A helical minibinder on a SnoaL-like domain

The starting design is a 76-residue minibinder that lays its first and third helices across the β-strands of a bacterial SnoaL-like domain protein. The structures and outcomes described here are computed predictions, and none has been checked by experiment.

Target sequence: MTTATEYLDAFNNSFVNKDKSFIDAIMADNCMIHFTGLDETMTRQECLEWSETDFCAGCADYTIIQDTNDCIAGTHSAWGTSEDGDWRSKCFFFAKKTGGKITEWYVHARPIVD

Starting design: SDPAEVKLAAKQIEEALGQYVEEHPDHPELREAFDKAREAFDELRRAIDEDPDEVPEELKNEALQRLLEVFEVLQQ

A model of the two together, with the target as the first chain:
């Protein structure tokens, strides 16, 4: 069974390598990614394309609160660069799974400002 | 993750969502969902403090269900 850490590592690997294949392997066909603090939702295809942009550089510092066959939840850090400069966030997430694949991923990011 | 890290994560979630809810005072449904989540995470943290090796799974499930409900309201 894929662990919560392995799902997060798939995102990190896609961000680090600009290679959608890592998250392509763990997302269900109808997967939706919800950025709740930004009132934005990405489809599976949008998420794949987004993972190959320069926006996210990585995610790390995982704390796993729940890891079952049906869901994963916890927190992690994330960072990257946008047209407005470098950004860093503390993120908390809840994701639903079916057949070992993510069907819904909710993430709320709290910006870390220096 | 070990119980101390889970407790810290729960506190960080409560603080971040609480700050967000205060920034959106016109949203009573969000406030209501957050209050339920806060109560559930407070109970989870108390249980971890009492016995970090025997935290009931139902407390984790309750806290996470309330968190999911906050996320769902945020998506409206």
């Amino acid at each position: 069974m894929t662990t919560a850490t392995e799902y997060l590592d798939a995102f990190n690997n896609s961000f680090v390598n600009k290679d959608k294949s890592f998250i392509d392997a763990i997302m269900a066909d109808n997967c939706m990614i919800h950025f709740t603090g930004l009132d934005e939702t990405m489809t599976r295809q949008e998420c794949l394309e987004w993972s190959e942009t320069d926006f996210c550089a990585g995610c790390a510092d995982y704390t796993i609160i729940q890891d079952t066959n049906d869901c994963i939840a916890g927190t992690h850090s994330a960072w990257g660069t946008s047209e407005d400069g470098d950004w860093r966030s503390k993120c908390f997430f809840f994701a639903k799974k079916t057949g070992g694949k993510i069907t819904e991923w909710y993430v709320h990011a709290r910006p870390i400002v220096d | 993750s070990d119980p101390a890290e889970v407790k810290l994560a729960a506190k960080q979630i409560e603080e971040a969502l609480g700050q967000y809810v205060e920034e959106h005072p016109d949203h009573p449904e969000l406030r209501e969902a957050f209050d339920k989540a806060r109560e559930a995470f407070d109970e989870l943290r108390r249980a971890i403090d009492e016995d970090p090796d025997e935290v009931p799974e139902e407390l984790k499930n309750e806290a996470l269900q309330r968190l999911l409900e906050v996320f769902e309201v945020l998506q409206q």

On helix 1, binder residues A9, I13, A16, L17 and Y20 follow a track from target T63 and I65 past F92 to H108. On helix 3, binder L64, L68 and F71 surround target F94. Binder E57 and N61 hydrogen-bond to target Q66, and binder Q75 to target H34 and T41. All swaps are in the binder, and each mutant is built on and compared with the best design so far.

The first mutant is L68->S/L74->M, on helix 3, where L68 rests against target F94, K96 and Y106, and L74 against target loop residue T36. Predicted affinity is about the same, and the starting design is retained. Serine reaches only F94, while methionine stays on T36. A new salt bridge from binder E72 to target K96 may offset the lost packing.

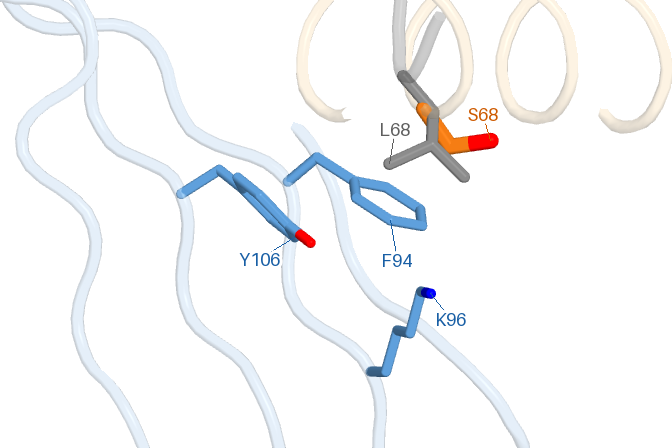
L68->S beside target F94, K96 and Y106, with the old side chain gray, the new one orange and target residues blue. Only one of the repeated predictions is pictured each time, with dashes for its possible hydrogen bonds; the description keeps to bonds found in a majority of the models.

A9->T/E57->Q changes an alanine lying against target T63 and I65 and a glutamate bonded to target Q66. The mutant scores below the start. It cannot be placed reliably on the target, so contacts offer no explanation.

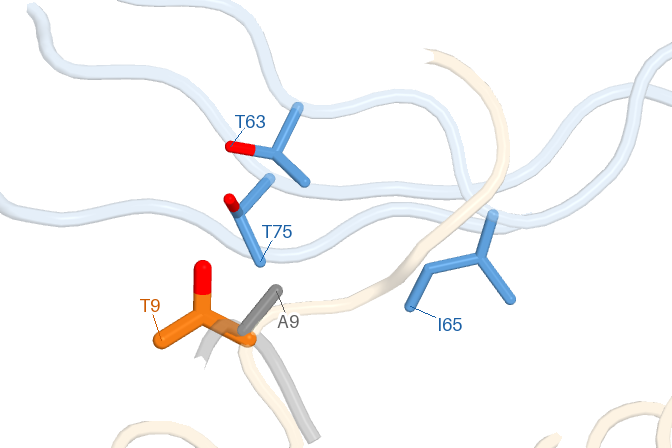
A9->T, laid onto the earlier design's pose, with target T63, I65 and T75.

In E5->H/L68->M, the glutamate on helix 1 only grazes target T63, whereas the leucine covers target F94, K96 and Y106. Predicted affinity is lower, and the binding geometry is uncertain. Flexible methionine may fit this aromatic patch less well than leucine, although the histidine could also be responsible.

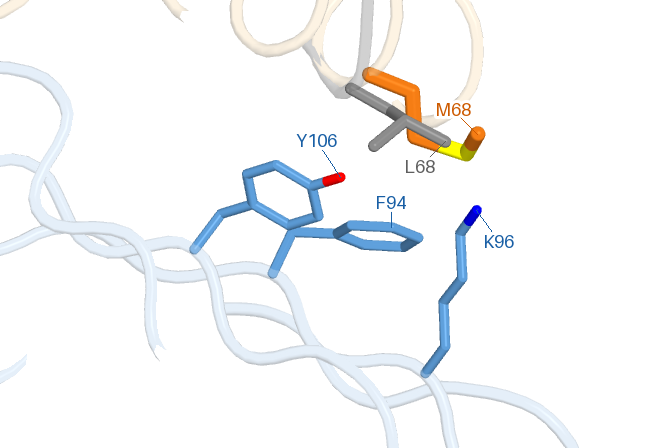
L68->M with target F94, K96 and Y106.

L17->K puts a charge in place of a helix 1 leucine that contacts target F92 and H108. The swap is predicted to impair binding. No dependable arrangement emerges, plausibly because lysine would have to shed water in a largely nonpolar site.

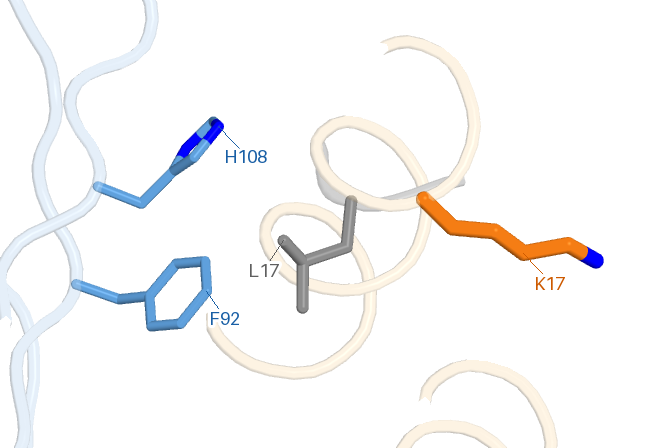
L17->K near target F92 and H108.

V6->I/L64->F enlarges two side chains: V6 skims target residues 63 to 65, and L64 nestles among target I65, Q66, A73 and F94. The modelled interaction gets weaker. With the binder's position unresolved, crowding by the phenyl ring is only a possibility.

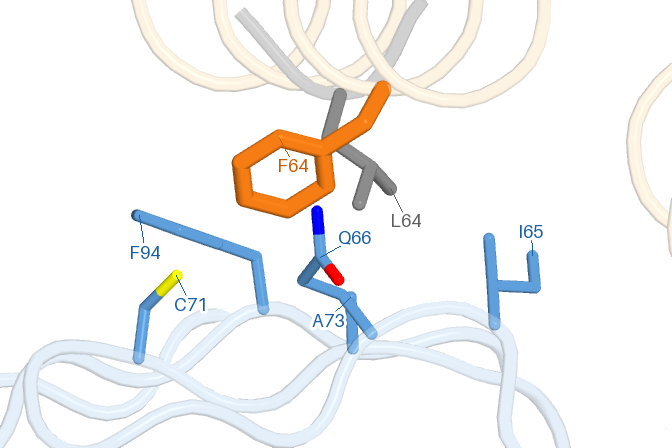
L64->F among target I65, Q66, C71, A73 and F94.

E5->A/E72->D shortens two peripheral glutamates, the first marginally in contact with target T63, the second with target K96 and Y106. This mutant scores below the starting design. It has no well-defined placement, and such light original contacts do not account for the loss.

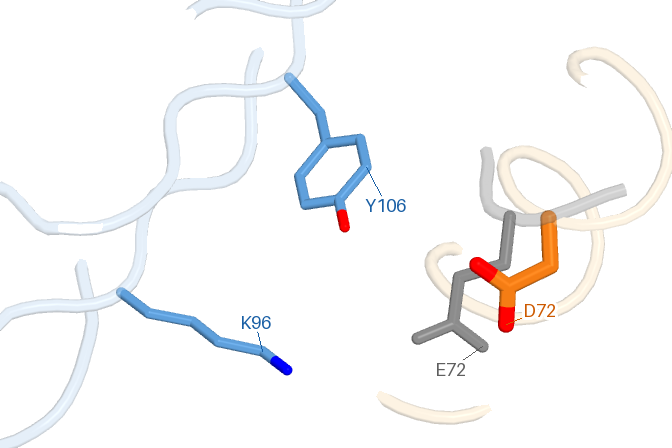
E72->D beside target K96 and Y106.

I13->A/Y20->Q alters helix 1, where I13 meets target T75 and F92, and Y20 meets target G37 and H108. Predicted affinity is essentially unchanged, and neither swap is kept. Alanine makes no lasting contact, but glutamine hydrogen-bonds to H108 and leans on target R110, and binder E5 bonds to the backbone of target I64. Polar gains may balance the losses.

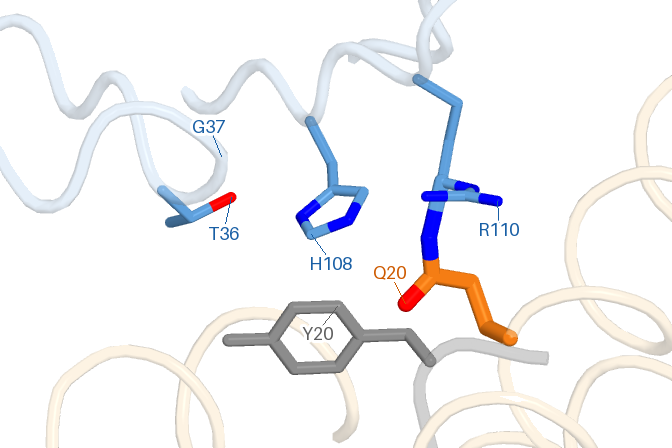
Y20->Q with target T36, G37, H108 and R110.

Q12->E/L68->S changes a helix 1 glutamine that brushes target K90, along with the leucine over target F94, K96 and Y106. The modelled interface deteriorates, leaving no trustworthy pose. Lost leucine packing is a plausible cause, but the same serine is tolerated alongside L74->M, so any cost seems to depend on context.

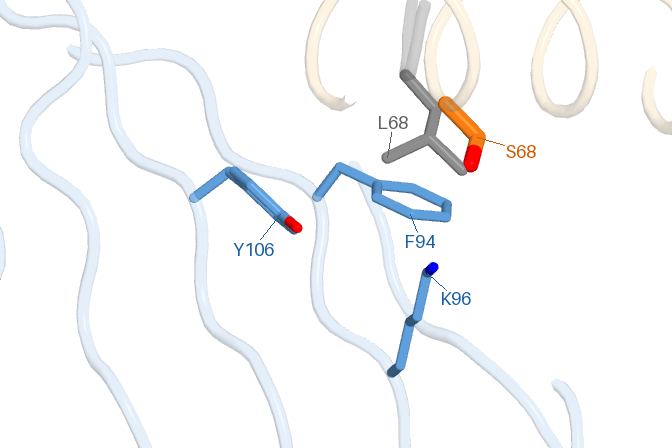
L68->S facing target F94, K96 and Y106.

A9->F/Q12->E pairs that same swap near target K90 with a large ring in place of the alanine on target T63 and I65. Predicted affinity is far higher, and this becomes the best design so far. F9 spreads over target I65, G74, T75 and F92, while E12 forms a salt bridge with K90 and touches F92. Because G74 has no side chain, it probably leaves a hollow that a ring can fill and alanine cannot. Both swaps may contribute.

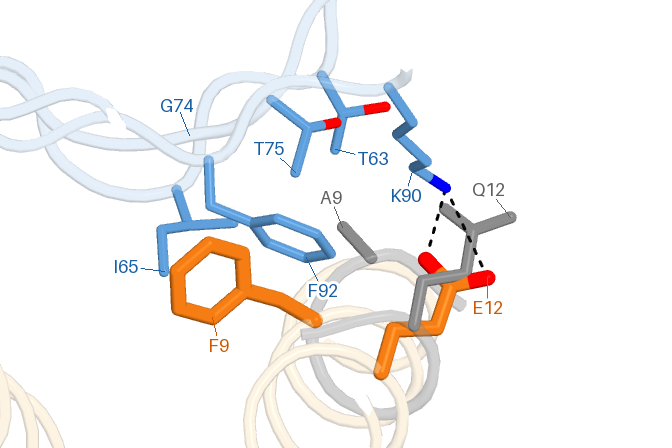
A9->F/Q12->E with target T63, I65, G74, T75, K90 and F92.

V6->F/F71->N adds one ring and removes another. V6 now touches target I65, and F71 lies against target T36, F94 and Y106. The mutant scores far below the best design so far and cannot be positioned with confidence. Small, polar asparagine probably leaves the aromatic patch uncovered, though bulk at position 6 may also interfere.

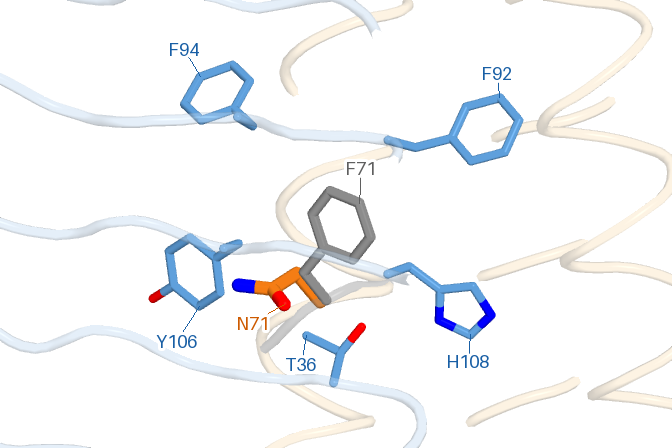
F71->N, laid onto the earlier design's pose, with target T36, F92, F94, Y106 and H108.

L74->Y replaces the leucine next to target T36. Predicted affinity is lower, even though tyrosine hydrogen-bonds to target D39 and to the backbone of T36 and D39. Elsewhere, binder L68 loses target K96 and Y106, and binder E12 trades target K90 for R110. Accommodating the ring may disturb more than its bonds repay.

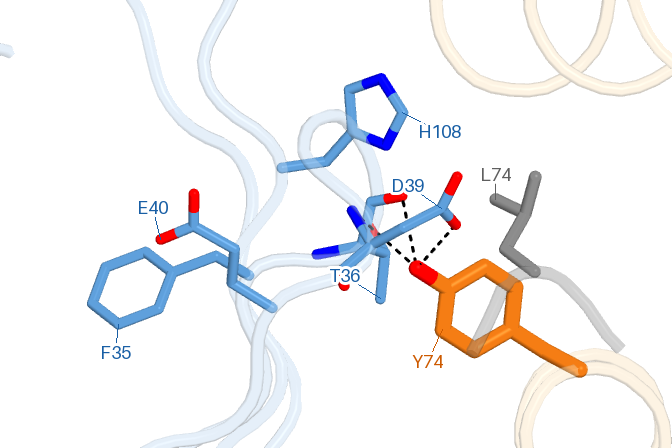
L74->Y near target F35, T36, D39, E40 and H108.

E12->D/L74->Q shortens the acid that meets target K90 and F92 and makes the neighbour of target T36 polar. The pair is predicted to improve binding, and both swaps are carried forward. D12 forms a salt bridge with target R110, and Q74 keeps the T36 contact while bonding to its backbone. A slender amide may satisfy this loop without tyrosine's bulk, but its effect cannot be separated from that of the aspartate.

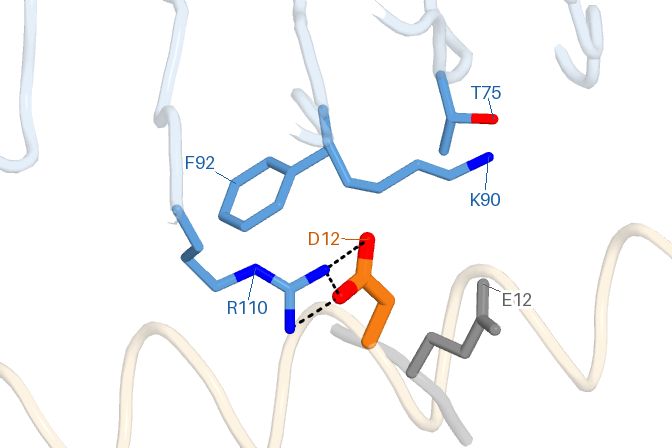
E12->D with target T75, K90, F92 and R110.

K60->E/Q75->Y changes two polar residues of helix 3. K60 hydrogen-bonds to target Q66 and the backbone of target I65, and Q75 to target H34. The modelled interaction gets much weaker, with no reliable docking. Glutamate cannot donate hydrogen bonds as lysine does, and tyrosine may be too large for the glutamine's site, so either could be responsible.

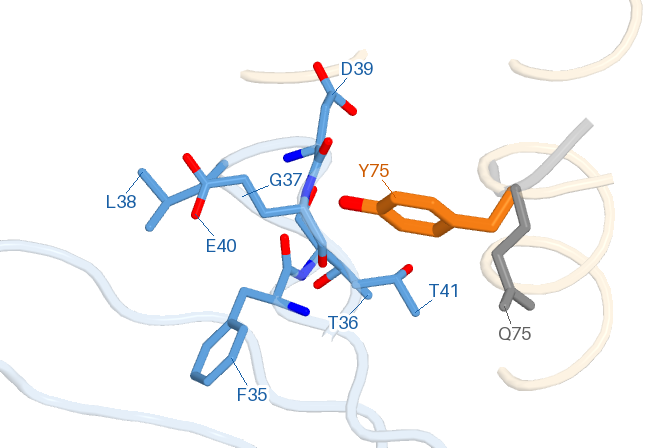
Q75->Y, laid onto the earlier design's pose, beside target residues F35 to T41.

F9->M exchanges the ring over target I65, G74, T75 and F92 for a flexible nonpolar chain. Predicted affinity is far lower. Methionine retains I65 and T75 but misses G74 and F92. This single swap isolates the value of F9 and suggests that the site needs a broad, flat shape as well as nonpolar character.

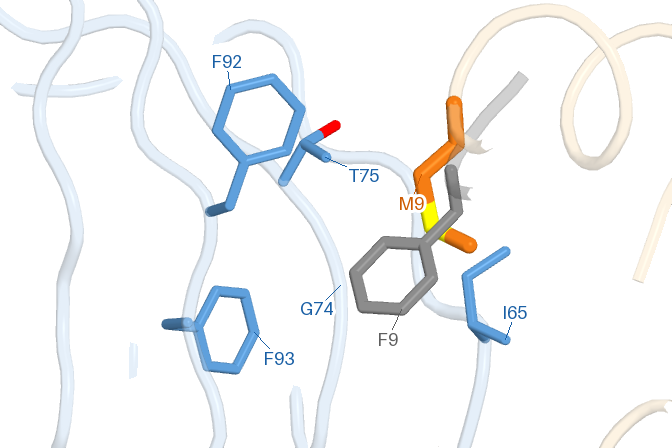
F9->M with target I65, G74, T75, F92 and F93.

Q19->E adds a charge at a helix 1 position with no persistent target contact. The modelled interaction gets stronger, and the swap is kept. E19 forms a salt bridge with target R110, which neutral glutamine cannot do and which likely explains the gain. In this design binder D12 pairs with target K90, so both basic residues have partners.

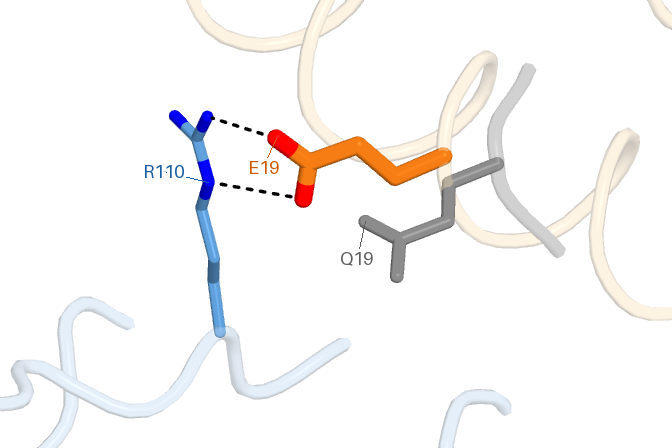
Q19->E beside target R110.

E57->H changes a helix 3 residue that by now has no stable hold on the target. The mutant scores level with the best design so far and is not adopted. Histidine also stays free of the target, consistent with the neutral result, although binder L64 regains contact with target I65.

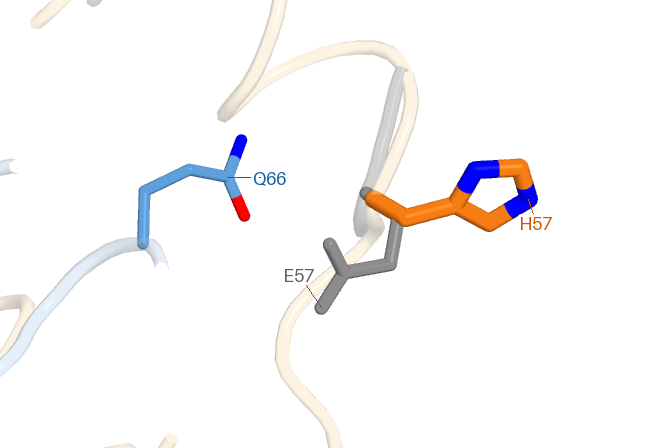
E57->H near target Q66.

In A16->F/Q74->I, the alanine sits against target F92 and R110, and the glutamine hydrogen-bonds to target T36 and H108. The modelled interface deteriorates sharply. Phenylalanine finds no additional partners, and isoleucine touches T36 without those bonds. Crowding at position 16, lost polar bonds at 74, or both may be the cause.

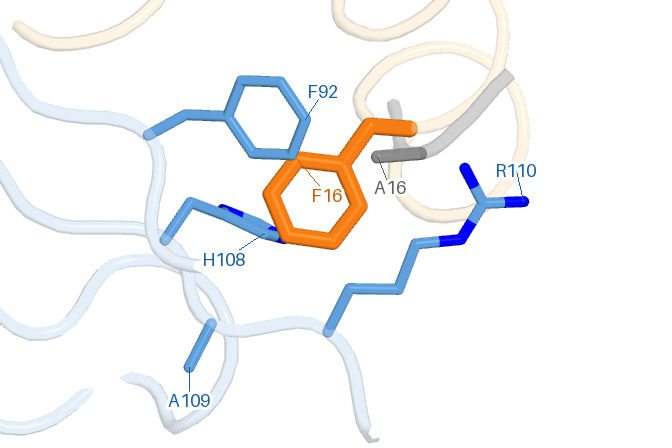
A16->F with target F92, H108, A109 and R110.

E5->D/D12->P alters a glutamate resting on target T63 and the aspartate that engages target K90 and F92. The swaps are predicted to impair binding severely. The binder adopts a different pose, with D5 paired to target R110 and P12 against target T36. Proline removes a charge and tends to disrupt helices, which may explain the rearrangement, though it is not tried alone.

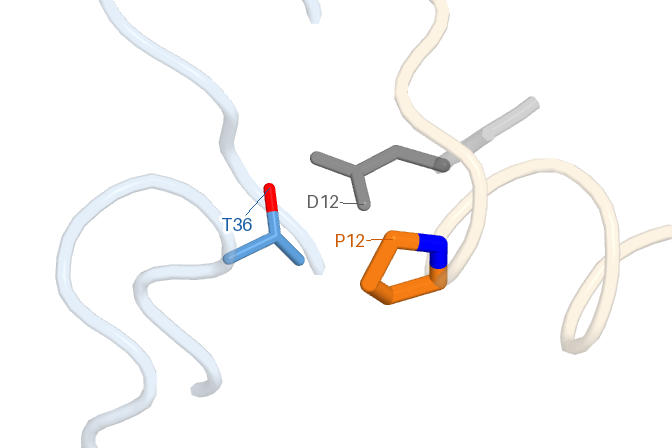
D12->P, with the old binder laid onto the new pose, near target T36.

The best design overall differs from the start by A9->F/Q12->D/Q19->E/L74->Q. It scores far above the starting design, and its interface is predicted with confidence.

Final design: SDPAEVKLFAKDIEEALGEYVEEHPDHPELREAFDKAREAFDELRRAIDEDPDEVPEELKNEALQRLLEVFEVQQQ

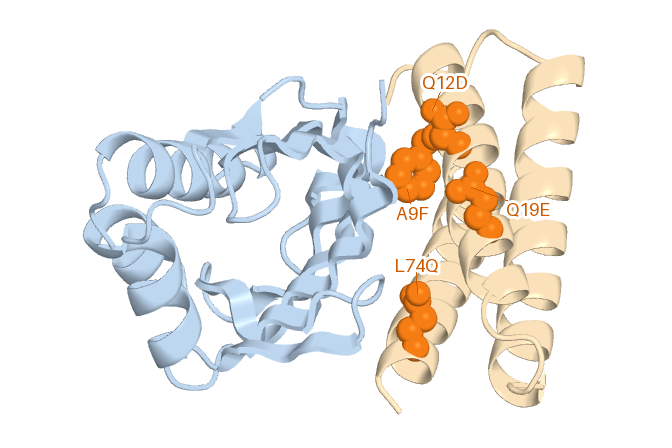
The whole final complex, with the target pale blue, the binder pale orange and side chains that differ from the start as orange spheres.

The predictions favor a binder with a nonpolar centre and a polar rim. The clearest preferences are an aromatic ring at binder position 9, over target G74 and F92, and an acid at 19, facing target R110. Paired swaps also support an acid at 12, near target K90, and glutamine at 74, bonding to the target's T36 loop. Binder L17, L68 and F71 cover the ring-rich surface of target H108, F94 and Y106, while binder K60 and Q75 supply flanking hydrogen bonds.

The models disfavor lysine at 17, methionine at 9 and tyrosine at 74. With less certainty, because those swaps come in pairs, they also argue against large rings at 6, 16, 64 and 75, a small polar residue at 71, charge reversal at 60 and proline within helix 1.